# Substitutions in a nanobody against a DUF5666 domain-containing protein

The site on this DUF5666 domain-containing protein mixes nonpolar strand residues with many lysines and an aspartate. A binder has to cover the nonpolar surface while accommodating charged groups that are costly to strip of water.

Target sequence: MTRHLLCLALLFGATASVQEQAQAVTTTQASIPGKGKYMGVIAKIDATKGVLGMKTKSGKPLMVKATAKTKVIIAGKPAKFSDLAVGDKIVVKGKLDKKKKVVIAALIASK

Starting nanobody: EVQLVESGGGLVQAGGSLRLSCVASGITISKAFMAWYRQPPGNERDWVATILGSAIDYADSVKGRFTVSRDNAKNTLYLQMNSLEPEDTATYYCWDAPDNIWGQGTLVTVSS

Predicted complex (target, then binder):
């Protein structure tokens, strides 16, 4: 009695597609040196002023300011600052101005 | 139009206490995210404390000595300063983050 063992090789090879260019863009958007990562829930937002306040996991408030260079990503897609809402769980990458306790955002991402 | 008016500054001996007030108009304090800053003589403005709803954070140099609170009926933000030290000498400002509006400041002088 011979038992056949089927070795299932899972190929995680990336299919070459139009999305290859998006992958290269994603690679170039990797961590920015000298920037921190901040996570929290939006508690207040002023889309006209480009300012939001979030509560971090420790319950502390953190002010976040967007600039013209700030990228916003929602559900993995480019979005506008005005698309963010109170209650959104976000990740912010940016530089903390310690004297003003404000994060100048390079990236704001939400699910 | 948003306006912020600070008051309650003055001369106090080291170890003493003061309560600063920031009366707001044009915004609702209970919904604002605001901060206190201070500018020591000849120096840049430094962050003191932030309030966002019920969430509050303090600079390490004032933690345990200063307390932020508000009175929604009076539309006023407070800074209670205890155990004052000469290094606390500064002009104190309240700040409304969304509008980037500052008050005119109130001077606190702590003598040794």
């Amino acid at each position: 009695m011979t038992r056949h063992l089927l070795c299932l090789a899972l190929l995680f090879g990336a299919t070459a597609s139009v999305q290859e260019q998006a992958q290269a863009v994603t690679t170039t958007q990797a961590s920015i040196p000298g920037k921190g990562k901040y996570m929290g829930v939006i508690a207040k937002i002023d889309a006209t002023k480009g300012v939001l306040g979030m509560k971090t996991k420790s319950g502390k408030p953190l002010m976040v300011k967007a600039t013209a260079k700030t990228k916003v990503i929602i559900a993995g897609k480019p979005a506008k600052f005005s698309d963010l809402a109170v209650g959104d769980k976000i990740v912010v990458k940016g530089k903390l101005d310690k004297k003003k306790k404000v994060v100048i955002a390079a990236l704001i991402a939400s699910k | 139009e948003v306006q912020l008016v600070e008051s309650g500054g003055g001369l106090v001996q080291a170890g003493g206490s003061l309560r600063l007030s920031c009366v707001a108009s044009g915004i609702t304090i209970s919904k604002a995210f605001m901060a206190w800053y201070r500018q020591p003589p000849g120096n840049e403005r430094d962050w003191v404390a932030t309030i966002l709803g019920s969430a509050i954070d303090y600079a390490d140099s004032v933690k345990g000595r200063f307390t932020v609170s508000r009175d929604n009926a009076k539309n006023t933000l407070y800074l209670q300063m205890n155990s004052l030290e000469p290094e606390d000498t500064a002009t104190y400002y309240c700040w409304d983050a969304p509008d980037n509006i500052w008050g005119q400041g109130t001077l606190v002088t702590v003598s040794s």

All structures and changes in binding described here come from computation, and none from experiment. Numbering is sequential along each chain and follows no antibody scheme. Each step is compared with the parent sequence, the best design up to that point.

At the start, the binder's CDR1 and CDR3 lie near target Lys44, while CDR2 extends toward target Lys60 and Pro61. The framework meets the target loop carrying Lys99 and Lys100.

## Step 1: asparagine in place of Asp57

With asparagine in place of the binder's Asp57, predicted binding falls. In the parent sequence, this CDR2 aspartate rests against target Lys60 and Pro61 and forms salt bridges with Lys60 and Lys101. The variant cannot be placed reliably on the target. Asparagine keeps the shape but removes the charge, which suggests that the charge matters. Asp57 stays.

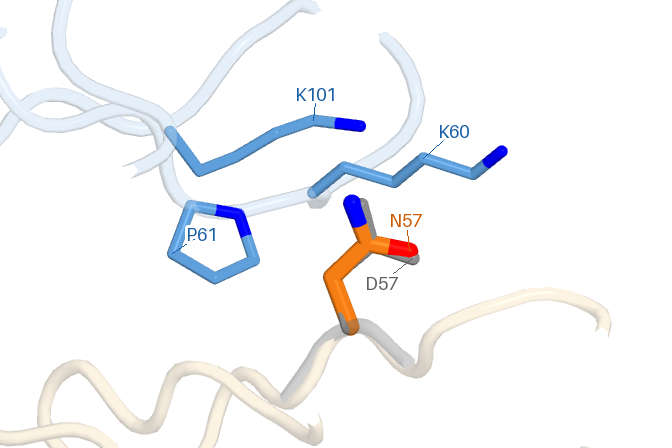
Asparagine (orange) in place of Asp57 (gray), with target Lys60, Pro61 and Lys101 (blue). Each close-up shows one of several predicted models, with close polar atoms joined by dashes; the text goes by what most predictions agree on, which may be fewer bonds.

## Step 2: lysine in place of Pro98

Predicted binding by the variant with lysine in place of Pro98 trails that of the parent sequence. This CDR3 proline sits against target Lys44 and Asp46. Lysine could in principle pair with the aspartate, but it also brings positive charge to a lysine-rich surface. No dependable binding mode emerges, and proline is kept.

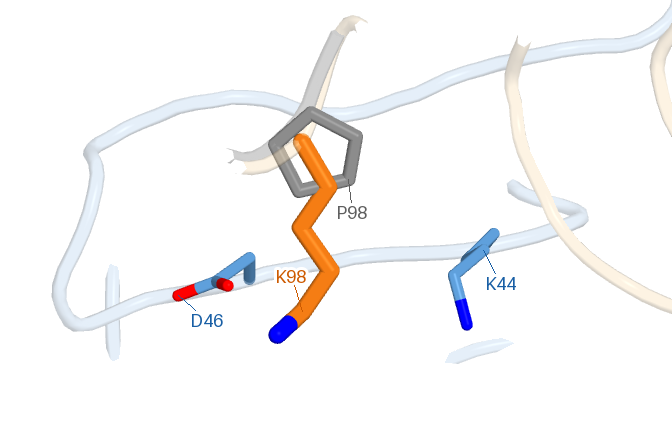
Lysine in place of Pro98, overlaid on the parent's pose, with target Lys44 and Asp46.

## Step 3: arginine in place of Pro98

The variant with arginine in place of Pro98 probably binds the target worse, according to the prediction. Its position on the target is again uncertain. Neither long cation appears to make up for the proline's compact contact with target Lys44 and Asp46, so the parent sequence is unchanged.

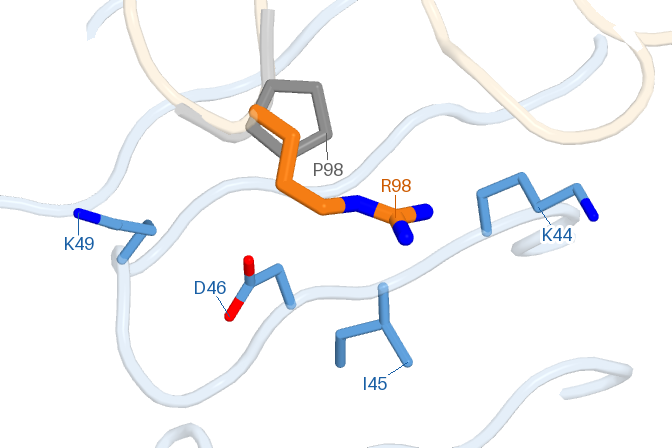
Arginine in place of Pro98, with target Lys44, Ile45, Asp46 and Lys49.

## Step 4: methionine in place of Phe33

With methionine in place of Phe33 in CDR1, the binder is expected to gain affinity over the parent sequence. Phenylalanine contacts target Lys44, Gly53 and Met63. Methionine keeps Lys44 and Met63 but exchanges Gly53 for Val51 and Leu52, so a flexible nonpolar chain may follow these strands better than a rigid ring.

Other contacts shift too. Binder Leu52 reaches target Lys44, binder Pro98 reaches target Lys49, and binder Trp95 moves from target Met63 to Val102. A potentially repulsive approach between binder Asp99 and target Asp46 disappears. Met33 is carried forward.

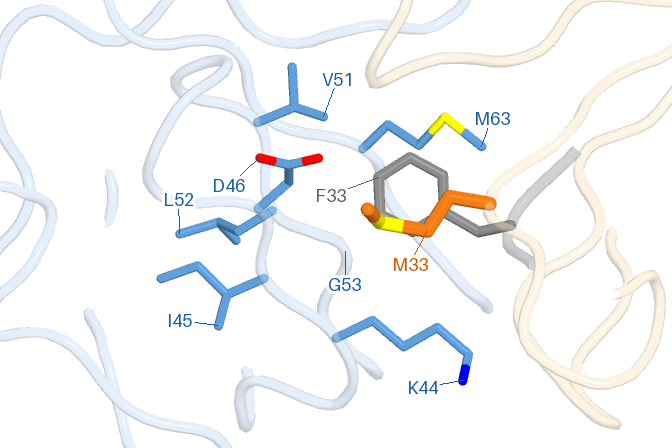
Methionine in place of Phe33, with target Lys44, Val51, Leu52, Gly53 and Met63 among the residues drawn.

## Step 5: serine in place of Gly53 and Pro98

With serine in place of both Gly53 and Pro98 of the binder, modelled binding falls. In CDR2, the glycine's marginal contact with target Lys44 gives way to an equally marginal one with Lys55. In CDR3, proline sits against target Asp46 and Lys49, which serine only grazes. Looser packing is a plausible cause, but the effects of the two substitutions cannot be separated. Neither is kept.

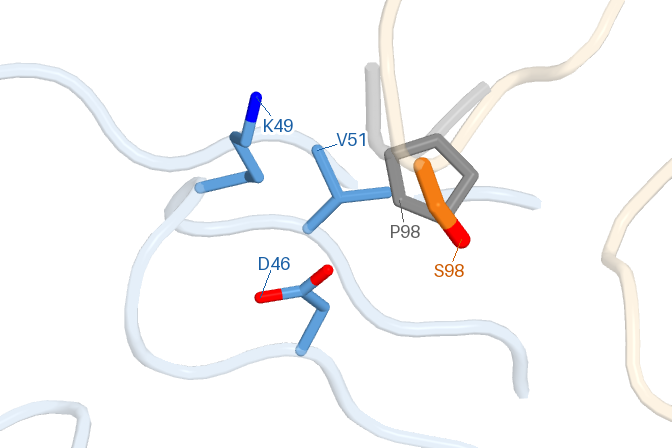
Serine in place of Pro98, with target Asp46, Lys49 and Val51.

## Step 6: threonine in place of Ala32 and tyrosine in place of Met33

Computed binding by the variant with threonine in place of Ala32 and tyrosine in place of Met33 falls far behind that of the parent sequence. Ala32 only brushes target Lys44, whereas Met33 lies against Lys44, Val51, Leu52 and Met63. The variant has no well-defined placement. Added bulk in CDR1 may be responsible, although neither substitution can be blamed individually, and both are dropped.

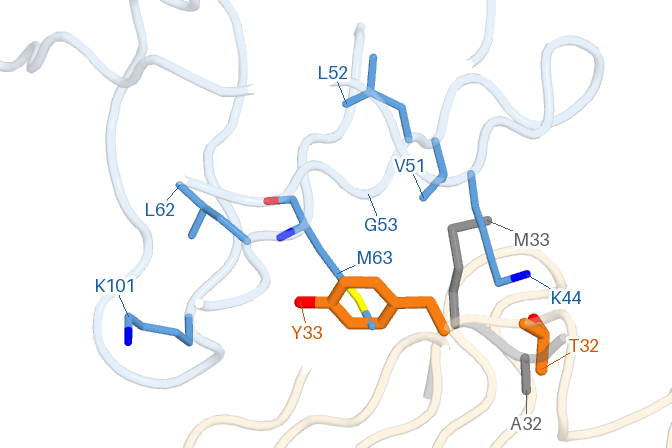
Threonine in place of Ala32 and tyrosine in place of Met33, overlaid on the parent's pose, with target residues including Lys44, Val51, Leu52 and Met63.

## Step 7: tryptophan in place of Asp57

The variant with tryptophan in place of Asp57 is predicted to bind the target worse. In the current parent sequence, the aspartate contacts target Pro61 and pairs with Lys60. An indole ring offers more surface but cannot form that salt bridge, and the modelled complex is unreliable. Asp57 is retained.

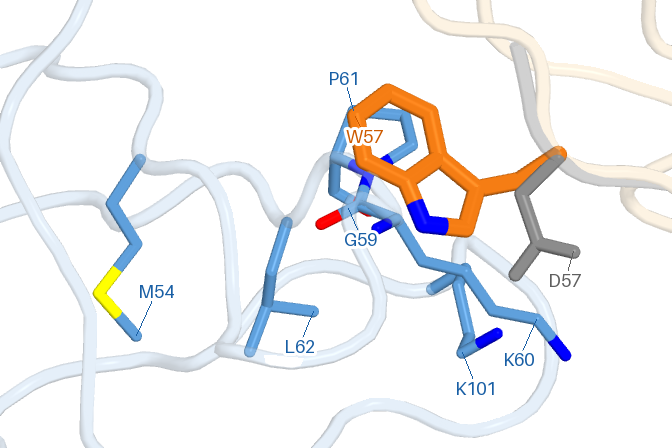
Tryptophan in place of Asp57, overlaid on the parent's pose, with target residues including Lys60, Pro61 and Lys101.

## Step 8: valine in place of Asp57 and threonine in place of Pro98

With valine in place of Asp57 and threonine in place of Pro98, the binder shows a large predicted loss in affinity. The pair removes the carboxylate facing target Lys60 and the ring resting on target Asp46 and Lys49. No trustworthy complex results, and either change could account for that. Both are discarded.

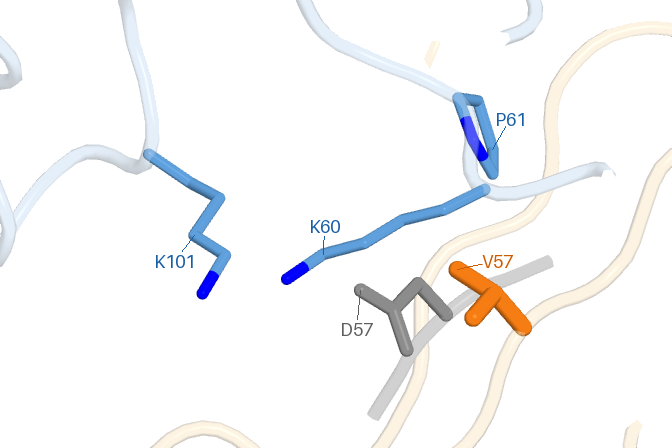
Valine in place of Asp57, with target Lys60, Pro61 and Lys101.

## Step 9: aspartate in place of Lys31

With aspartate in place of the binder's Lys31, predicted binding rises. Both residues make only glancing contact with target Lys44 from CDR1, and no new salt bridge appears, so the contacts do not explain the gain. A longer-range attraction to the positive surface is one possibility. Asp31 joins Met33 in the parent sequence.

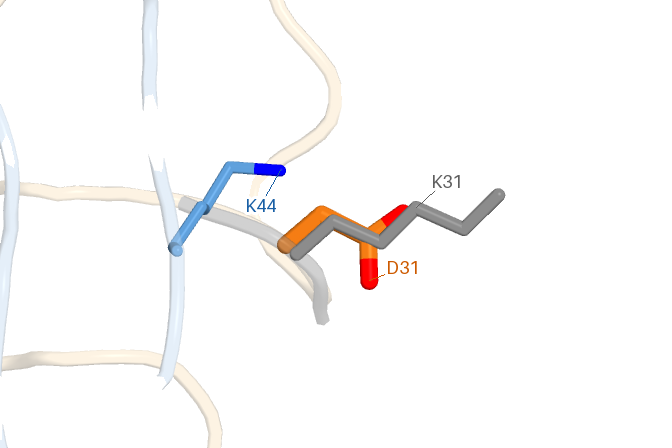
Aspartate in place of Lys31, with target Lys44.

## Step 10: tyrosine in place of Asp31

Expected binding by the variant with tyrosine in place of Asp31 trails that of the parent sequence by a wide margin. The aspartate hardly meets target Lys44, yet its replacement leaves the binding mode unresolved. So small a contact does not account for the loss, though the ring may be hard to accommodate. Asp31 stays.

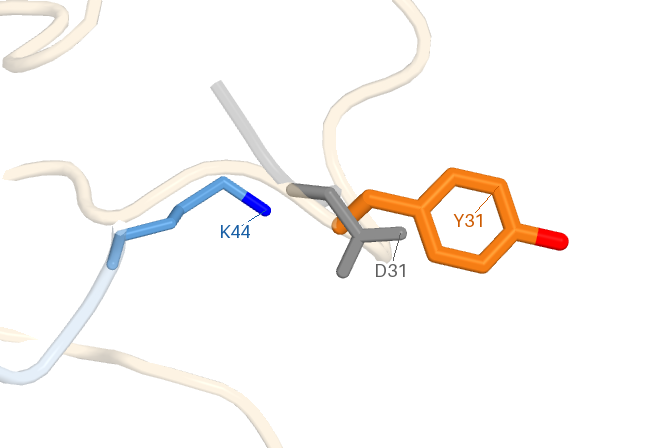
Tyrosine in place of Asp31, with target Lys44.

## Step 11: serine in place of Ile56

The variant with serine in place of Ile56 probably binds much worse, as modelled. Both side chains only skim target Pro61, and the differences lie elsewhere. Binder Met33 loses target Val51, binder Pro98 loses target Lys49, and the salt bridge to target Lys99 passes from binder Glu44 to binder Asp46. Isoleucine may therefore help indirectly, by supporting the shape of CDR2, and it is kept.

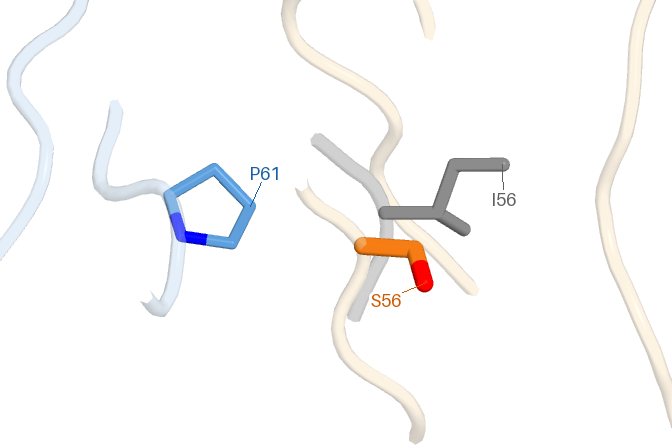
Serine in place of Ile56, with target Pro61.

## Step 12: arginine in place of Asp57

With arginine in place of Asp57, the binder is expected to lose much affinity. A positive group now replaces the salt-bridge partner of target Lys60, and the variant finds no convincing position. Repulsion plausibly adds to the cost of the lost ion pair. The parent sequence stands.

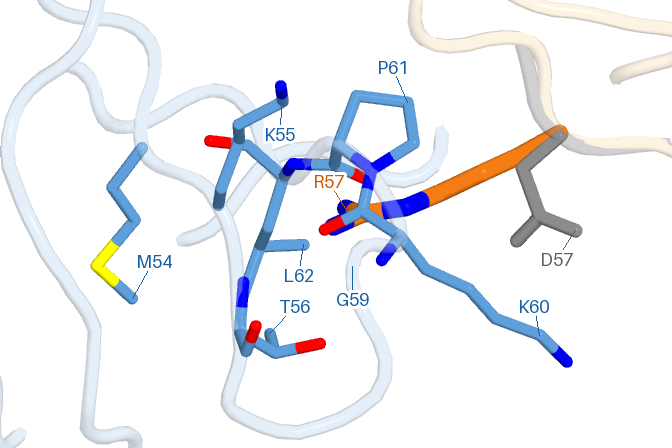
Arginine in place of Asp57, overlaid on the parent's pose, with target residues including Lys55, Lys60 and Pro61.

## Step 13: aspartate in place of Pro98

With aspartate in place of Pro98, computed binding falls steeply. Proline rests on target Asp46 and Lys49, so a carboxylate here would meet a like charge as well as an opposite one. The variant's placement is uncertain. Together with the lysine and arginine results, this suggests that the position disfavors charge of either sign. Proline remains.

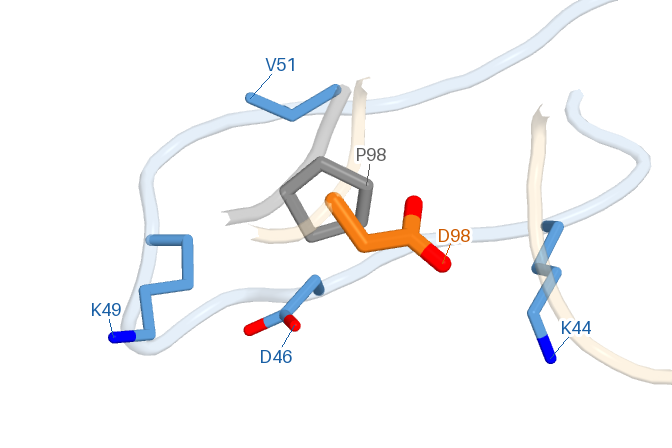
Aspartate in place of Pro98, overlaid on the parent's pose, with target Lys44, Asp46, Lys49 and Val51.

## Step 14: isoleucine in place of Pro98

Predicted binding by the variant with isoleucine in place of Pro98 trails that of the parent sequence. Isoleucine gives up the proline's contacts with target Asp46 and Lys49 for Lys44, Val51 and Leu52. Binder Met33 shifts from target Lys44 and Val51 to Gly53, Pro61 and Leu62, and binder Glu44 loses its salt bridge with target Lys99. Nonpolar character alone seems insufficient to pay for this rearrangement, and isoleucine is not adopted.

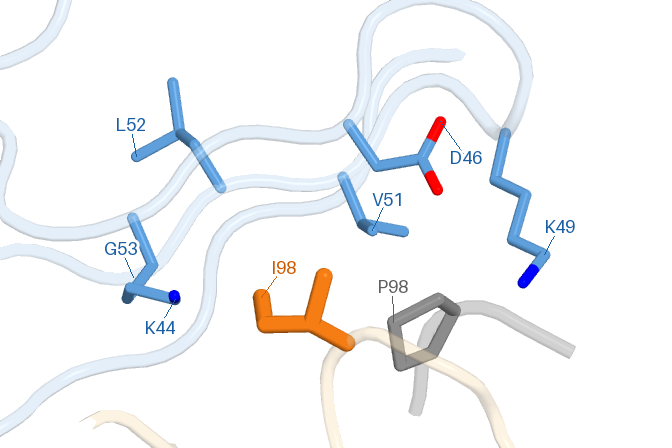
Isoleucine in place of Pro98, with target residues including Lys44, Asp46, Val51 and Leu52.

## Step 15: lysine in place of Asp31 and phenylalanine in place of Pro98

The variant with lysine in place of Asp31 and phenylalanine in place of Pro98 probably binds better, according to the prediction. Position 31 goes from a faint contact with target Lys44 to a hydrogen bond made through its backbone. Where proline meets target Asp46 and Lys49, phenylalanine spreads across Lys44, Ile45, Asp46, Val51, Leu52 and Gly53. Binder Met33 moves from target Lys44 and Val51 toward Pro61 and Leu62, and binder Thr50 loses target Met63.

Both substitutions are carried forward. Because Lys31 is the original residue, this design differs only by Phe98 from the step 4 design, which ranks below the parent just displaced. Phenylalanine is therefore a predicted gain in that background, plausibly because its flat ring covers both strands. The separate effect of restoring lysine is unknown.

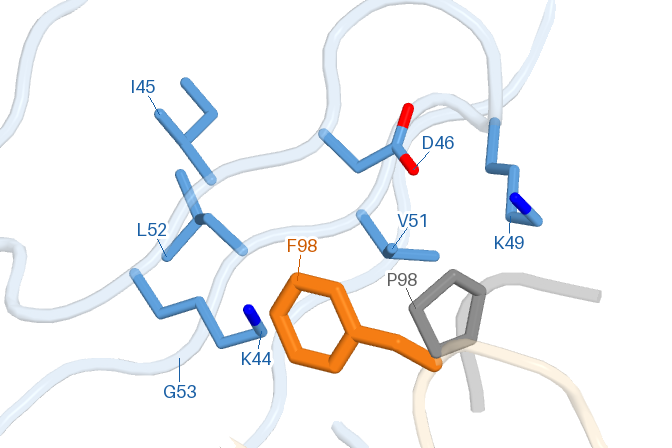
Phenylalanine in place of Pro98, with target residues including Lys44, Ile45, Asp46, Val51, Leu52 and Gly53.

## Step 16: leucine in place of Asp57

With leucine in place of Asp57, the binder shows a large modelled loss in affinity. The parent's aspartate contacts target Pro61 and once more pairs with both Lys60 and Lys101. Leucine is similarly branched but uncharged, and its variant cannot be positioned with any assurance. The charge again appears important, and Asp57 stays.

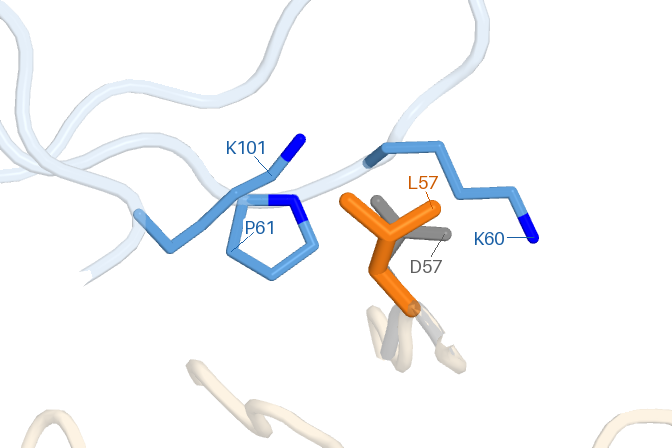
Leucine in place of Asp57, with target Lys60, Pro61 and Lys101.

## Step 17: tryptophan in place of Phe98

With tryptophan in place of Phe98, predicted binding falls sharply. Phenylalanine lies across target Lys44 to Asp46 and Val51 to Gly53, whereas the tryptophan variant yields no reliable complex. The larger ring system may not fit that space. Phe98 is retained.

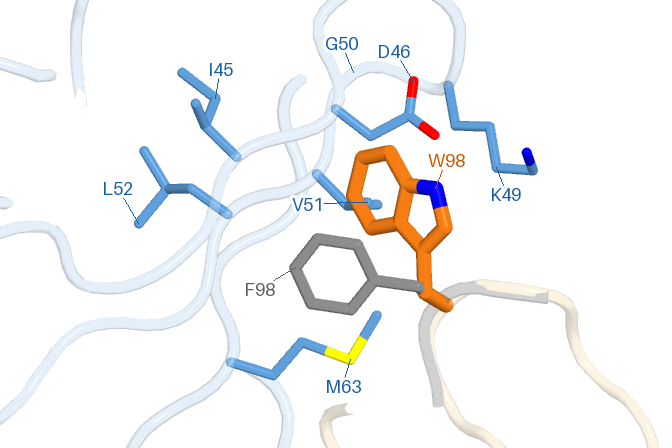
Tryptophan in place of Phe98, overlaid on the parent's pose, with target residues including Ile45, Asp46, Val51 and Leu52.

## The resulting design

The best design overall is that of step 15, which differs from the start by methionine in place of Phe33 and phenylalanine in place of Pro98. Its predicted binding is far better than that of the starting nanobody, although confidence in the modelled interface is only moderate.

Final sequence: EVQLVESGGGLVQAGGSLRLSCVASGITISKAMMAWYRQPPGNERDWVATILGSAIDYADSVKGRFTVSRDNAKNTLYLQMNSLEPEDTATYYCWDAFDNIWGQGTLVTVSS

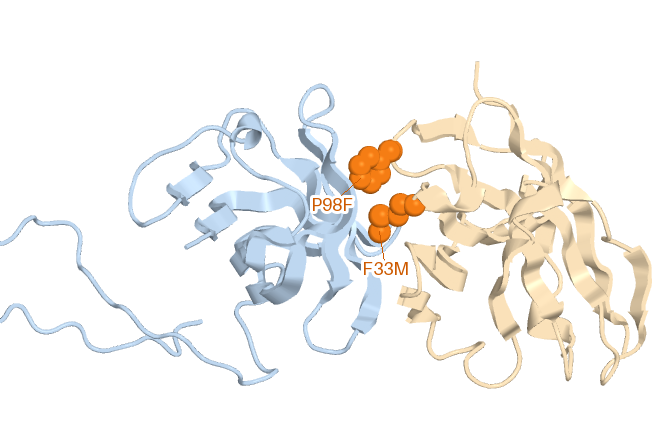
The final complex, with the target pale blue, the binder pale orange and the side chains that differ from the start shown as orange spheres.

## What the predictions favor for this target

The predictions favor nonpolar side chains of well-matched shape over the target's strands. Phenylalanine at binder position 98 covers target Lys44 to Asp46 and Val51 to Gly53, while flexible methionine at position 33 covers Gly53 and Pro61 to Met63. Binder Thr50, Leu52, Ala55 and Ala97 complete this surface.

Acidic binder residues meet the surrounding lysines. Asp57 pairs with target Lys60 and Lys101, and every variant replacing it fares worse. Binder Glu44 pairs with target Lys99, binder Asp99 pairs with target Lys49, and binder Tyr37 and Trp47 rest on target Lys100 and Lys101, but these positions are untested.

The predictions argue against removing the negative charge at binder position 57, and against a charged residue, isoleucine or tryptophan at position 98. They also disfavor tyrosine at position 31 and serine at position 56, even though both positions make little direct contact with the target.